How does an antibody grip a surface made mostly of loops, where exposed backbone and polar side chains lie beside a few greasy ones? Polar groups that give up water need new partners, and nonpolar patches need a close fit. That is the problem posed by this site on cytochrome c from Sphingobacterium. Nothing here is measured; every structure and outcome is computed.

Target: MQYATNGQKIYVKHCQNCHGANGEGLGKLYPPLTDANFLNENRSKLACIVKNGMSGEIKVNNTLFNQQMPGVPELSSVDIAYVLTYVTTYFGDSKTHFKKEEIEDFLKNCK

Starting antibody Fv: VH: QVQLVQSGAEVKKPGSSVKVSCKASGGSFSYGPTSWVRQAPGQGLEWMGWILPPIRKTNYAQKFQGRVIITADESSNTAYMELNSLKSEDTAVYYCAKIRRGNYPSDTTSNGSGFPIWGQGTMVTVSS VL: DIVLTQTPLSLPVSLGDQASISCRSSQSYVDYNGGNELHWYLQKPGQSPKLLIYKASNRASGVPDRFSGSGSGTDFTLKISRVEAEDLGVYFCSQIDGDLITTFGAGTKLELK

The predicted pose of the binder on its target:
């Protein structure tokens, strides 16, 4: 509950302008955040994507996206845990929270 | 309610440039896509291009490639369209327009719903 | 490079008539959410265009129910069940692709007979 509330505030501030209030994305430019398979398969990479951004081609909802995404390097590991919990539970199908320690471990493995 | 307010009418000579501003007010639409559309007197609507903040990517219609520059200033919630090497055929009303991005999940107009939000238009007259 | 063909280009009517305007697209576009990105606008003299119908069939806020949109694929229709004086003006169809490249039809002038 507190993760979801705090996660939504971070989402609105840093993510919603591109990904939409429902995580719907925008055309072929901003991918949706509603592909539960993508979120689940890439769970260990999501923290790095939020912190550092991403580039290169990805497939989401069977649609190819190749838009560079800026990172949000000012987010703490707690903030990343909050926003990823919000995204994966509200737009995806996850039933679990991200924890700070888990995010810290994921961030050590960013390429 | 989001509103788009454009700069005032301009009279220009052939060969010069014009820069039209479009200021958004009433929320976070300053970072949403902004498109520019023009309409010559008695003619239809012609899409010129867009800018996609916060990444500032642009896409220009082929007809205007090389002459149009679309920019944005996030701090002032303002988009700009500059058209260079003006010709008499560029006499038109220039509009900015935005898609609506919903602030909450029940807003069904948020998914690339055309242009519900238009500026008032800026008349640019190119004459000698 | 989508081309939108509107017919007719001029539609003279009497008040109370039913009106029908056609828009044919050179390419079908349906976004990854399944939405038809075909939209309709009304422009009155001296005014900005106003969105009437989005995604083929959805009325924009404040648009009376006498306006309806239909169609899929490449063929789309705007209908007005009973034309009123405030409905006069130029109607444009528009299509937006996945790169947000926008195309407008040439317009249909709805005018009194």
């Amino acid at each position: 509950m507190q993760y979801a509330t705090n996660g939504q505030k971070i989402y609105v501030k840093h993510c919603q302008n591109c990904h939409g209030a429902n995580g719907e994305g925008l055309g072929k430019l901003y991918p949706p955040l509603t592909d539960a398979n993508f979120l689940n398969e890439n769970r260990s990479k999501l923290a790095c994507i939020v912190k550092n951004g991403m580039s290169g081609e990805i497939k989401v909802n069977n649609t190819l996206f190749n838009q560079q995404m800026p990172g949000v390097p000012e987010l703490s590991s707690v903030d990343i845990a909050y926003v990823l919990t919000y995204v994966t539970t509200y737009f995806g199908d996850s039933k679990t929270h991200f924890k700070k320690e888990e995010i810290e471990d994921f961030l050590k493995n960013c390429k | 309610q989001v509103q788009l307010v454009q700069s005032g009418a301009e009279v220009k000579k052939p060969g010069s440039s014009v820069k039209v501003s479009c200021k958004a007010s009433g929320g976070s639409f300053s970072y949403g896509p902004t498109s520019w559309v023009r309409q010559a007197p008695g003619q239809g609507l012609e899409w010129m291009g867009w800018i996609l903040p916060p990444i500032r990517k642009t896409n220009y219609a082929q007809k205007f490639q090389g002459r149009v520059i679309i920019t944005a200033d996030e701090s002032s919630n303002t988009a700009y369209m500059e058209l260079n090497s003006l010709k008499s055929e560029d006499t038109a009303v220039y509009y900015c327009a935005k898609i609506r991005r919903g602030n909450y999940p029940s807003d069904t107009t948020s998914n690339g719903s055309g242009f519900p939000i238009w500026g008032q238009g800026t008349m640019v007259t190119v004459s000698s | 490079d989508i081309v939108l063909t509107q017919t007719p280009l001029s539609l003279p009517v009497s008040l109370g008539d039913q009106a029908s305007i056609s828009c044919r697209s050179s390419q079908s576009y349906v976004d990854y959410n399944g939405g038809n990105e075909l939209h309709w606008y009304l422009q009155k003299p001296g005014q900005s265009p106003k969105l009437l119908i989005y995604k083929a069939s959805n009325r924009a806020s404040g648009v009376p129910d006498r306006f309806s949109g239909s169609g899929s694929g490449t063929d789309f229709t705007l209908k007005i069940s009973r034309v009123e004086a405030e409905d006069l003006g130029v109607y444009f169809c528009s299509q937006i692709d996945g790169d947000l490249i926008t195309t407008f039809g040439a317009g249909t002038k709805l005018e009194l007979k």

Numbering runs sequentially along each chain. Binder residues are marked HC (heavy chain) or LC (light chain), and unmarked residues are the target's.

LC Leu100, in CDR-L3, rests against Leu26 and Leu29. If I introduce LC L100G, does predicted binding go down? No, it holds steady, and the starting design stays. Glycine only grazes Leu29, but the pose shifts and HC Trp50 reaches Leu26, which may make up for the missing side chain.

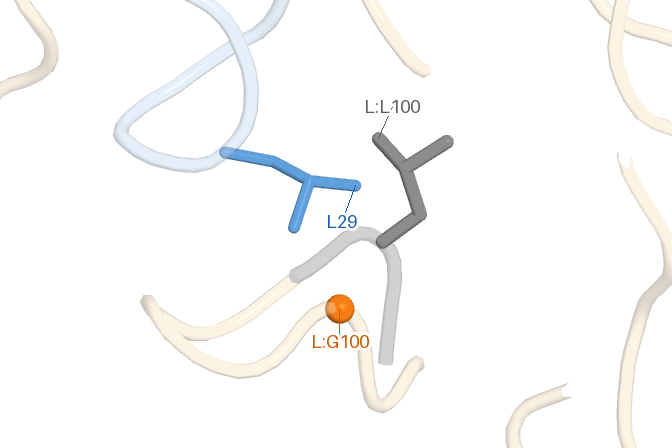
LC L100G near Leu29, with the old binder laid onto the new pose, the old side chain gray, the new one orange and target residues blue. Only one of the repeated predictions is pictured each time, with dashes for its possible hydrogen bonds; the text goes by what most predictions agree on, which may be fewer bonds.

HC Ser28, in CDR-H1, just brushes Asn17. True or false: HC S28N would boost predicted affinity. True, it goes up, making this the best design so far. The longer amide hydrogen-bonds to Asn17, and HC Tyr31 gains contacts with Gln16, Gly20 and Ala21. The extra reach probably anchors this loop.

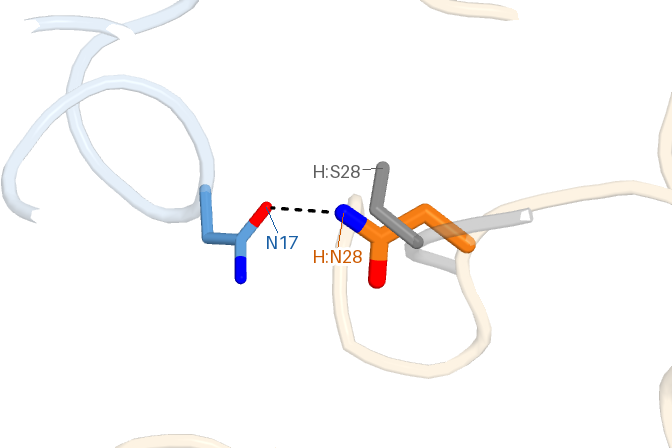
HC S28N beside Asn17.

HC Ile55, in CDR-H2, lies against Tyr30 and Gln67. Does HC I55Y reduce predicted affinity? Yes, it does, and the swap is dropped. Tyrosine meets Pro70 instead, while HC Leu52 loses Leu29. The large ring may unsettle the packing around it.

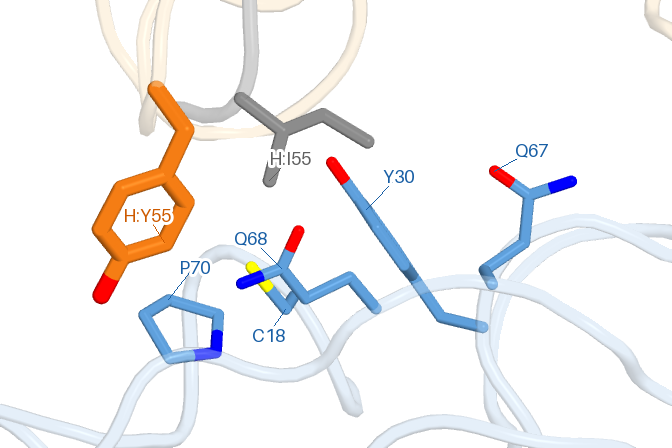
HC I55Y with Tyr30, Gln67 and Pro70.

HC Asn28 hydrogen-bonds to Asn17. Where does HC N28T land in the predictions, relative to the best design so far? Below it, so asparagine stays. Threonine makes no lasting contact, and HC Tyr31 comes away from Gln16, Asn17 and Gly20. Like serine, threonine seems too short for the job.

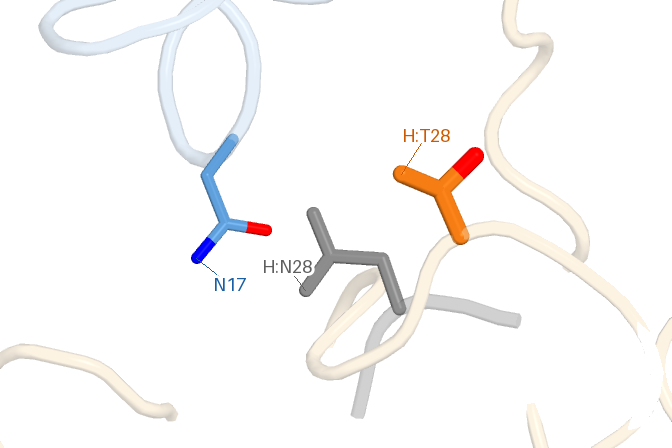
HC N28T beside Asn17.

LC Asp99, in CDR-L3, skims Lys28 and Leu29. If I introduce LC D99T, does modelled binding fall? No, it stays level, and the swap is not kept. Threonine only skims Leu29. Elsewhere, LC Tyr32 gains Gly27 while HC Arg101 loses its salt bridge to Glu24, changes that may offset each other.

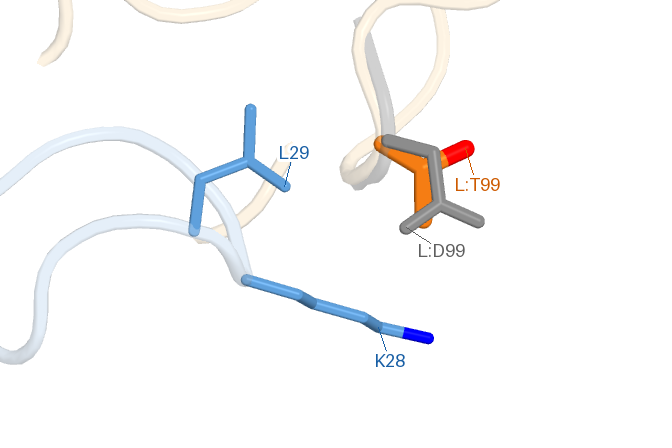
LC D99T near Lys28 and Leu29.

HC Ile55 still leans on Tyr30 and Gln67. True or false: HC I55T would raise predicted affinity. False; it goes down, and isoleucine stays. Threonine hydrogen-bonds to Gln67 and touches Gln68, but the Tyr30 contact goes, as does the bond from HC Lys57 to Gln67. The new bond apparently just replaces another, at the cost of nonpolar packing.

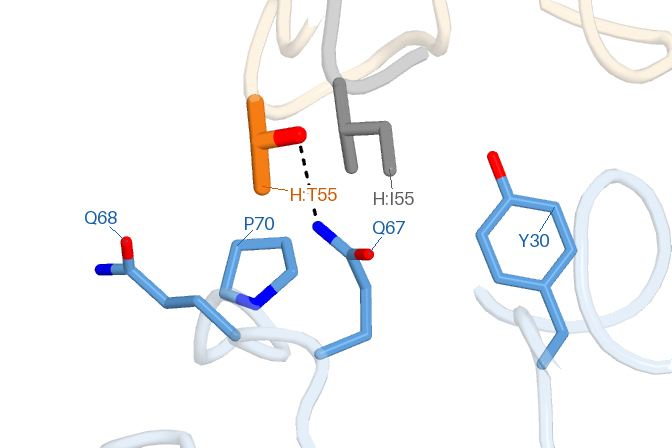
HC I55T with Tyr30, Gln67 and Gln68.

HC Asn28 bonds to Asn17, HC Pro54 in CDR-H2 sits on Cys18, and HC Ile99 in CDR-H3 grazes Leu26. Do HC N28R, P54S and I99A together reduce predicted affinity? Yes, and all are discarded. Serine hydrogen-bonds to Tyr30, but arginine and alanine find no stable partner, and HC Tyr31 loses several contacts. Giving up the asparagine is a plausible cause, though the swaps cannot be judged separately.

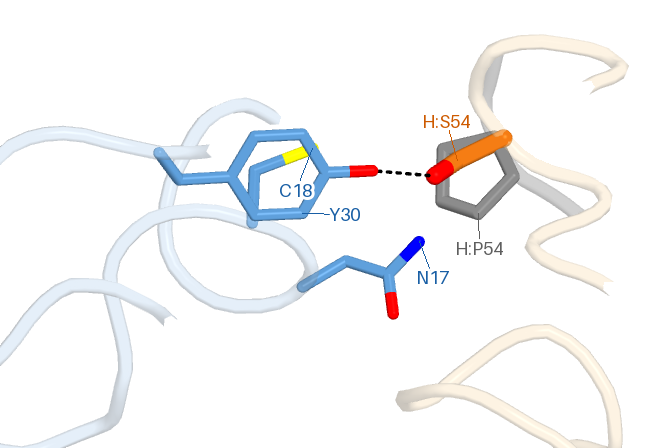
HC P54S with Asn17, Cys18 and Tyr30.

LC Asp99 remains at the fringe of Lys28 and Leu29. Where does LC D99K land against the best design so far? On par in the predictions, so aspartate stays. Lysine merely brushes Leu29. With negative, neutral and positive side chains faring alike, charge here seems to matter little.

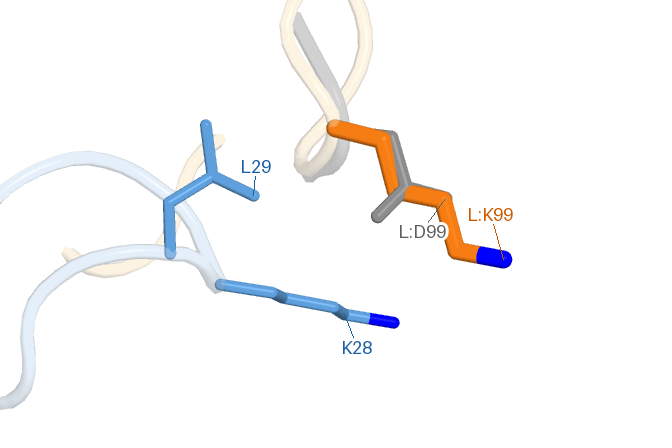
LC D99K near Lys28 and Leu29.

HC Ile55 touches Tyr30 and Gln67, while in CDR-H3, HC Gly102 grazes Ala21 and HC Ser113 has no regular partner. If I introduce HC I55Y, G102P and S113Y, does predicted binding go down? No, it goes up, and all three carry forward. HC Tyr55 meets Pro70, HC Pro102 presses on Glu24, and HC Tyr113 covers Leu26 and Gly27, bonding to the Gly27 backbone. Since I55Y alone loses ground, the gain probably involves one or both CDR-H3 swaps: proline can stiffen a loop, and tyrosine offers both a ring and a hydroxyl.

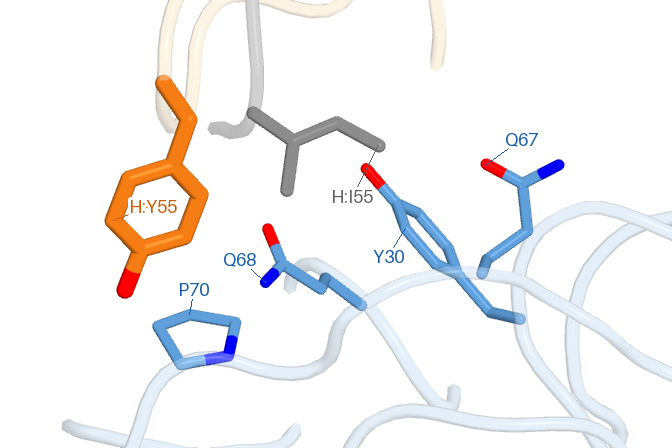
HC I55Y with Tyr30, Gln67 and Pro70.

HC Pro54 now makes only a glancing contact with Asn17. True or false: HC P54M would boost modelled affinity. True, and this becomes the best design so far. Methionine nestles against Cys18, Tyr30 and Pro70, and HC Asn28 bonds to the Asn17 backbone. A long, flexible, nonpolar side chain likely fills space that proline cannot reach.

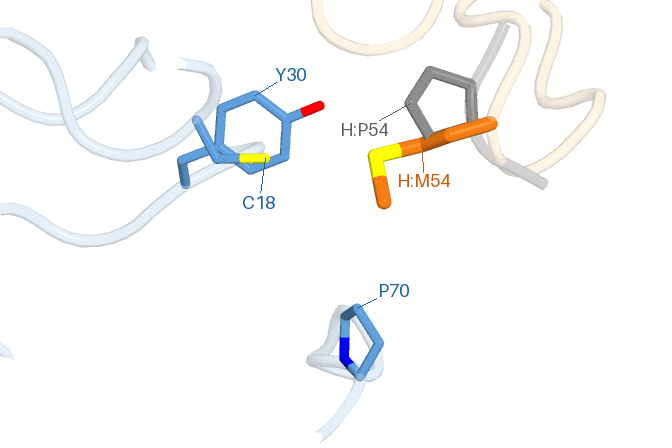
HC P54M with Cys18, Tyr30 and Pro70, the old binder laid onto the new pose.

HC Tyr31 contacts Asn17, Cys18 and Tyr30, HC Tyr113 covers Leu26 and Gly27, and LC Gly98 in CDR-L3 bonds backbone to backbone with Lys28. Do HC Y31W, HC Y113S and LC G98H reduce predicted affinity? Yes, sharply, and none is kept. Tryptophan preserves the old contacts and histidine adds packing on Lys28, but serine loses hold of the target. That makes Y113S the leading suspect, though it is not tested alone.

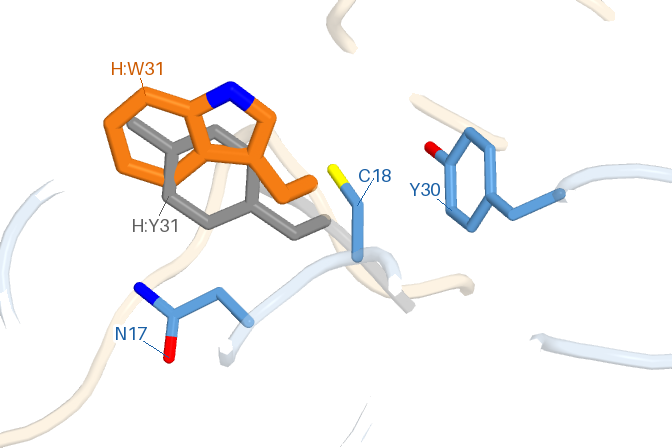
HC Y31W with Asn17, Cys18 and Tyr30.

HC Asn103, in CDR-H3, bonds to Gln16 through its backbone. Where is HC N103E predicted to land? On par with the best design so far, which stands. Glutamate only brushes Gln16 and Ala21, and the Asn17 backbone trades its bond with HC Asn28 for one with HC Arg101. The exchanges may roughly cancel.

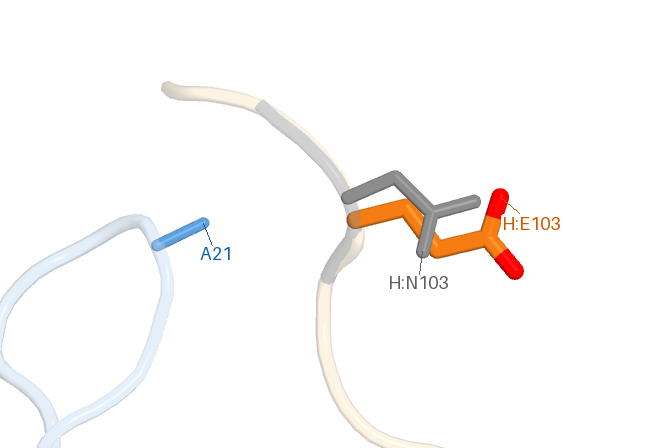
HC N103E near Ala21.

HC Met54 fits against Cys18, Tyr30 and Pro70, and HC Tyr113 against Leu26 and Gly27. LC Tyr32, in CDR-L1, bonds to the backbone of Leu26, Gly27 and Tyr30 and lies against Pro32, Asn61, Thr63 and Phe65. If I introduce HC M54I, HC Y113L and LC Y32N, does predicted binding drop? Yes, steeply, and the set is discarded. Isoleucine just grazes Tyr30, and leucine just grazes Leu26. Asparagine makes hydrogen bonds and keeps Pro32 but loses Thr63 and Phe65. Packing thins at all three positions, so they may share the blame.

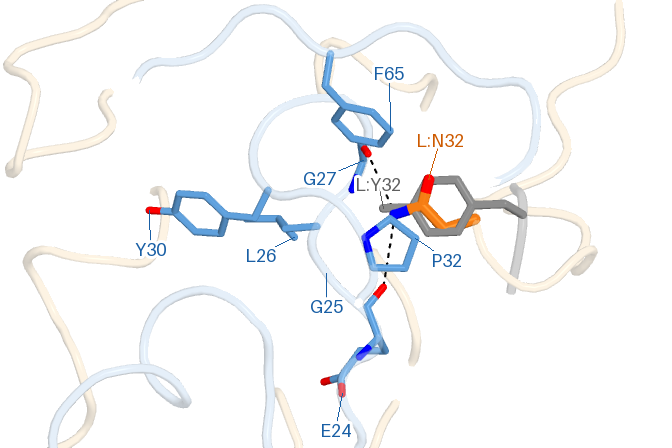
LC Y32N with Glu24, Gly27, Pro32 and Phe65.

LC Gly98 holds Lys28 backbone to backbone. True or false: LC G98L would increase computed affinity. False; it stays level, and glycine remains. Leucine keeps the bond and adds packing on Gly27 and Lys28, while LC Tyr32 loses its bond to Tyr30. There seems to be room for a side chain, but little net reward.

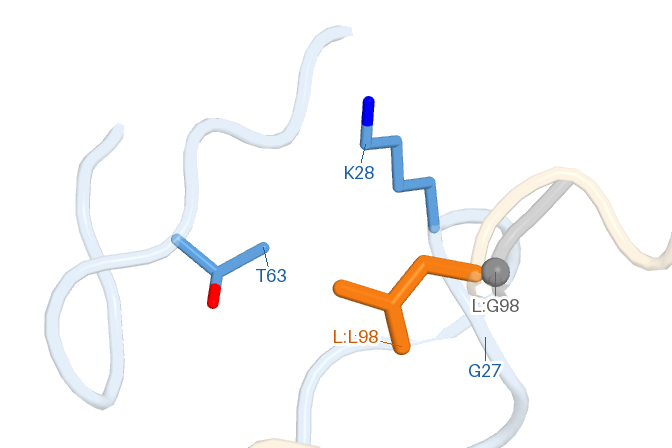
LC G98L with Gly27, Lys28 and Thr63.

In CDR-H3, HC Arg101 forms a salt bridge with Glu24 and bonds to the backbone of Cys18 and Gly25, while HC Tyr104 skims Ala21 and Asn22. LC Leu100 touches Leu26. Do HC R101H, HC Y104W and LC L100M reduce predicted affinity? Yes, greatly, and none carries forward. Histidine only brushes Asn17, tryptophan finds no firm contact, and methionine reaches both Leu26 and Leu29. Losing arginine's long, charged hydrogen-bond donor is the likeliest cause, although no design isolates it.

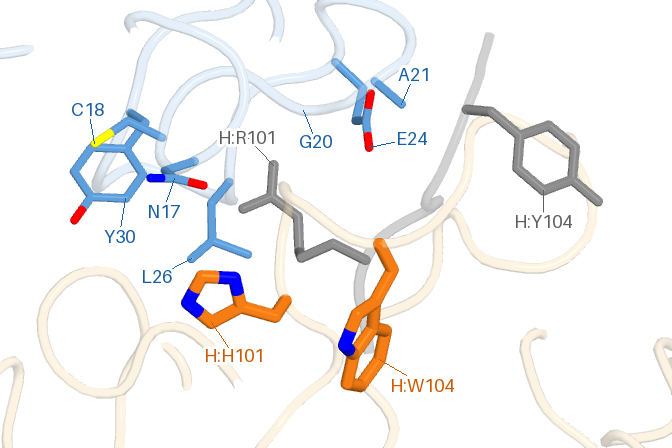
HC R101H and Y104W with Asn17, Cys18, Ala21 and Glu24.

The best design overall carries HC S28N, P54M, I55Y, G102P and S113Y. It is predicted to bind far better than the start, with a confidently modelled interface.

Final sequence: VH: QVQLVQSGAEVKKPGSSVKVSCKASGGNFSYGPTSWVRQAPGQGLEWMGWILPMYRKTNYAQKFQGRVIITADESSNTAYMELNSLKSEDTAVYYCAKIRRPNYPSDTTSNGYGFPIWGQGTMVTVSS VL: DIVLTQTPLSLPVSLGDQASISCRSSQSYVDYNGGNELHWYLQKPGQSPKLLIYKASNRASGVPDRFSGSGSGTDFTLKISRVEAEDLGVYFCSQIDGDLITTFGAGTKLELK

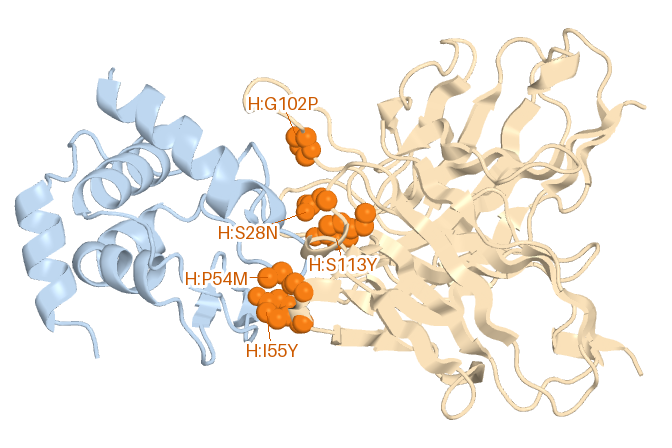
The whole final complex, with the target pale blue, the binder pale orange and the side chains that differ from the start as orange spheres.

What does this target want from a binder? The predictions favor side chains that reach its exposed backbone and cover the nonpolar patches alongside. Single swaps support an amide at HC 28 for Asn17 and a flexible hydrophobe at HC 54 for Cys18, Tyr30 and Pro70. Combined swaps point, less certainly, to arginine at HC 101 for Glu24 and nearby backbone, perhaps proline at HC 102, and tyrosines at HC 113 and LC 32 for the loop around Gly27. HC Tyr31 lies on Asn17 and Cys18, while HC Trp50 and HC Leu52 cover Leu29.

LC 98, 99 and 100 and HC 103 tolerate the single swaps tried, with no predicted gain. The predictions argue against shortening the main contact side chains, trading packing for a hydrogen bond at HC 55, or adding tyrosine there without the accompanying CDR-H3 swaps.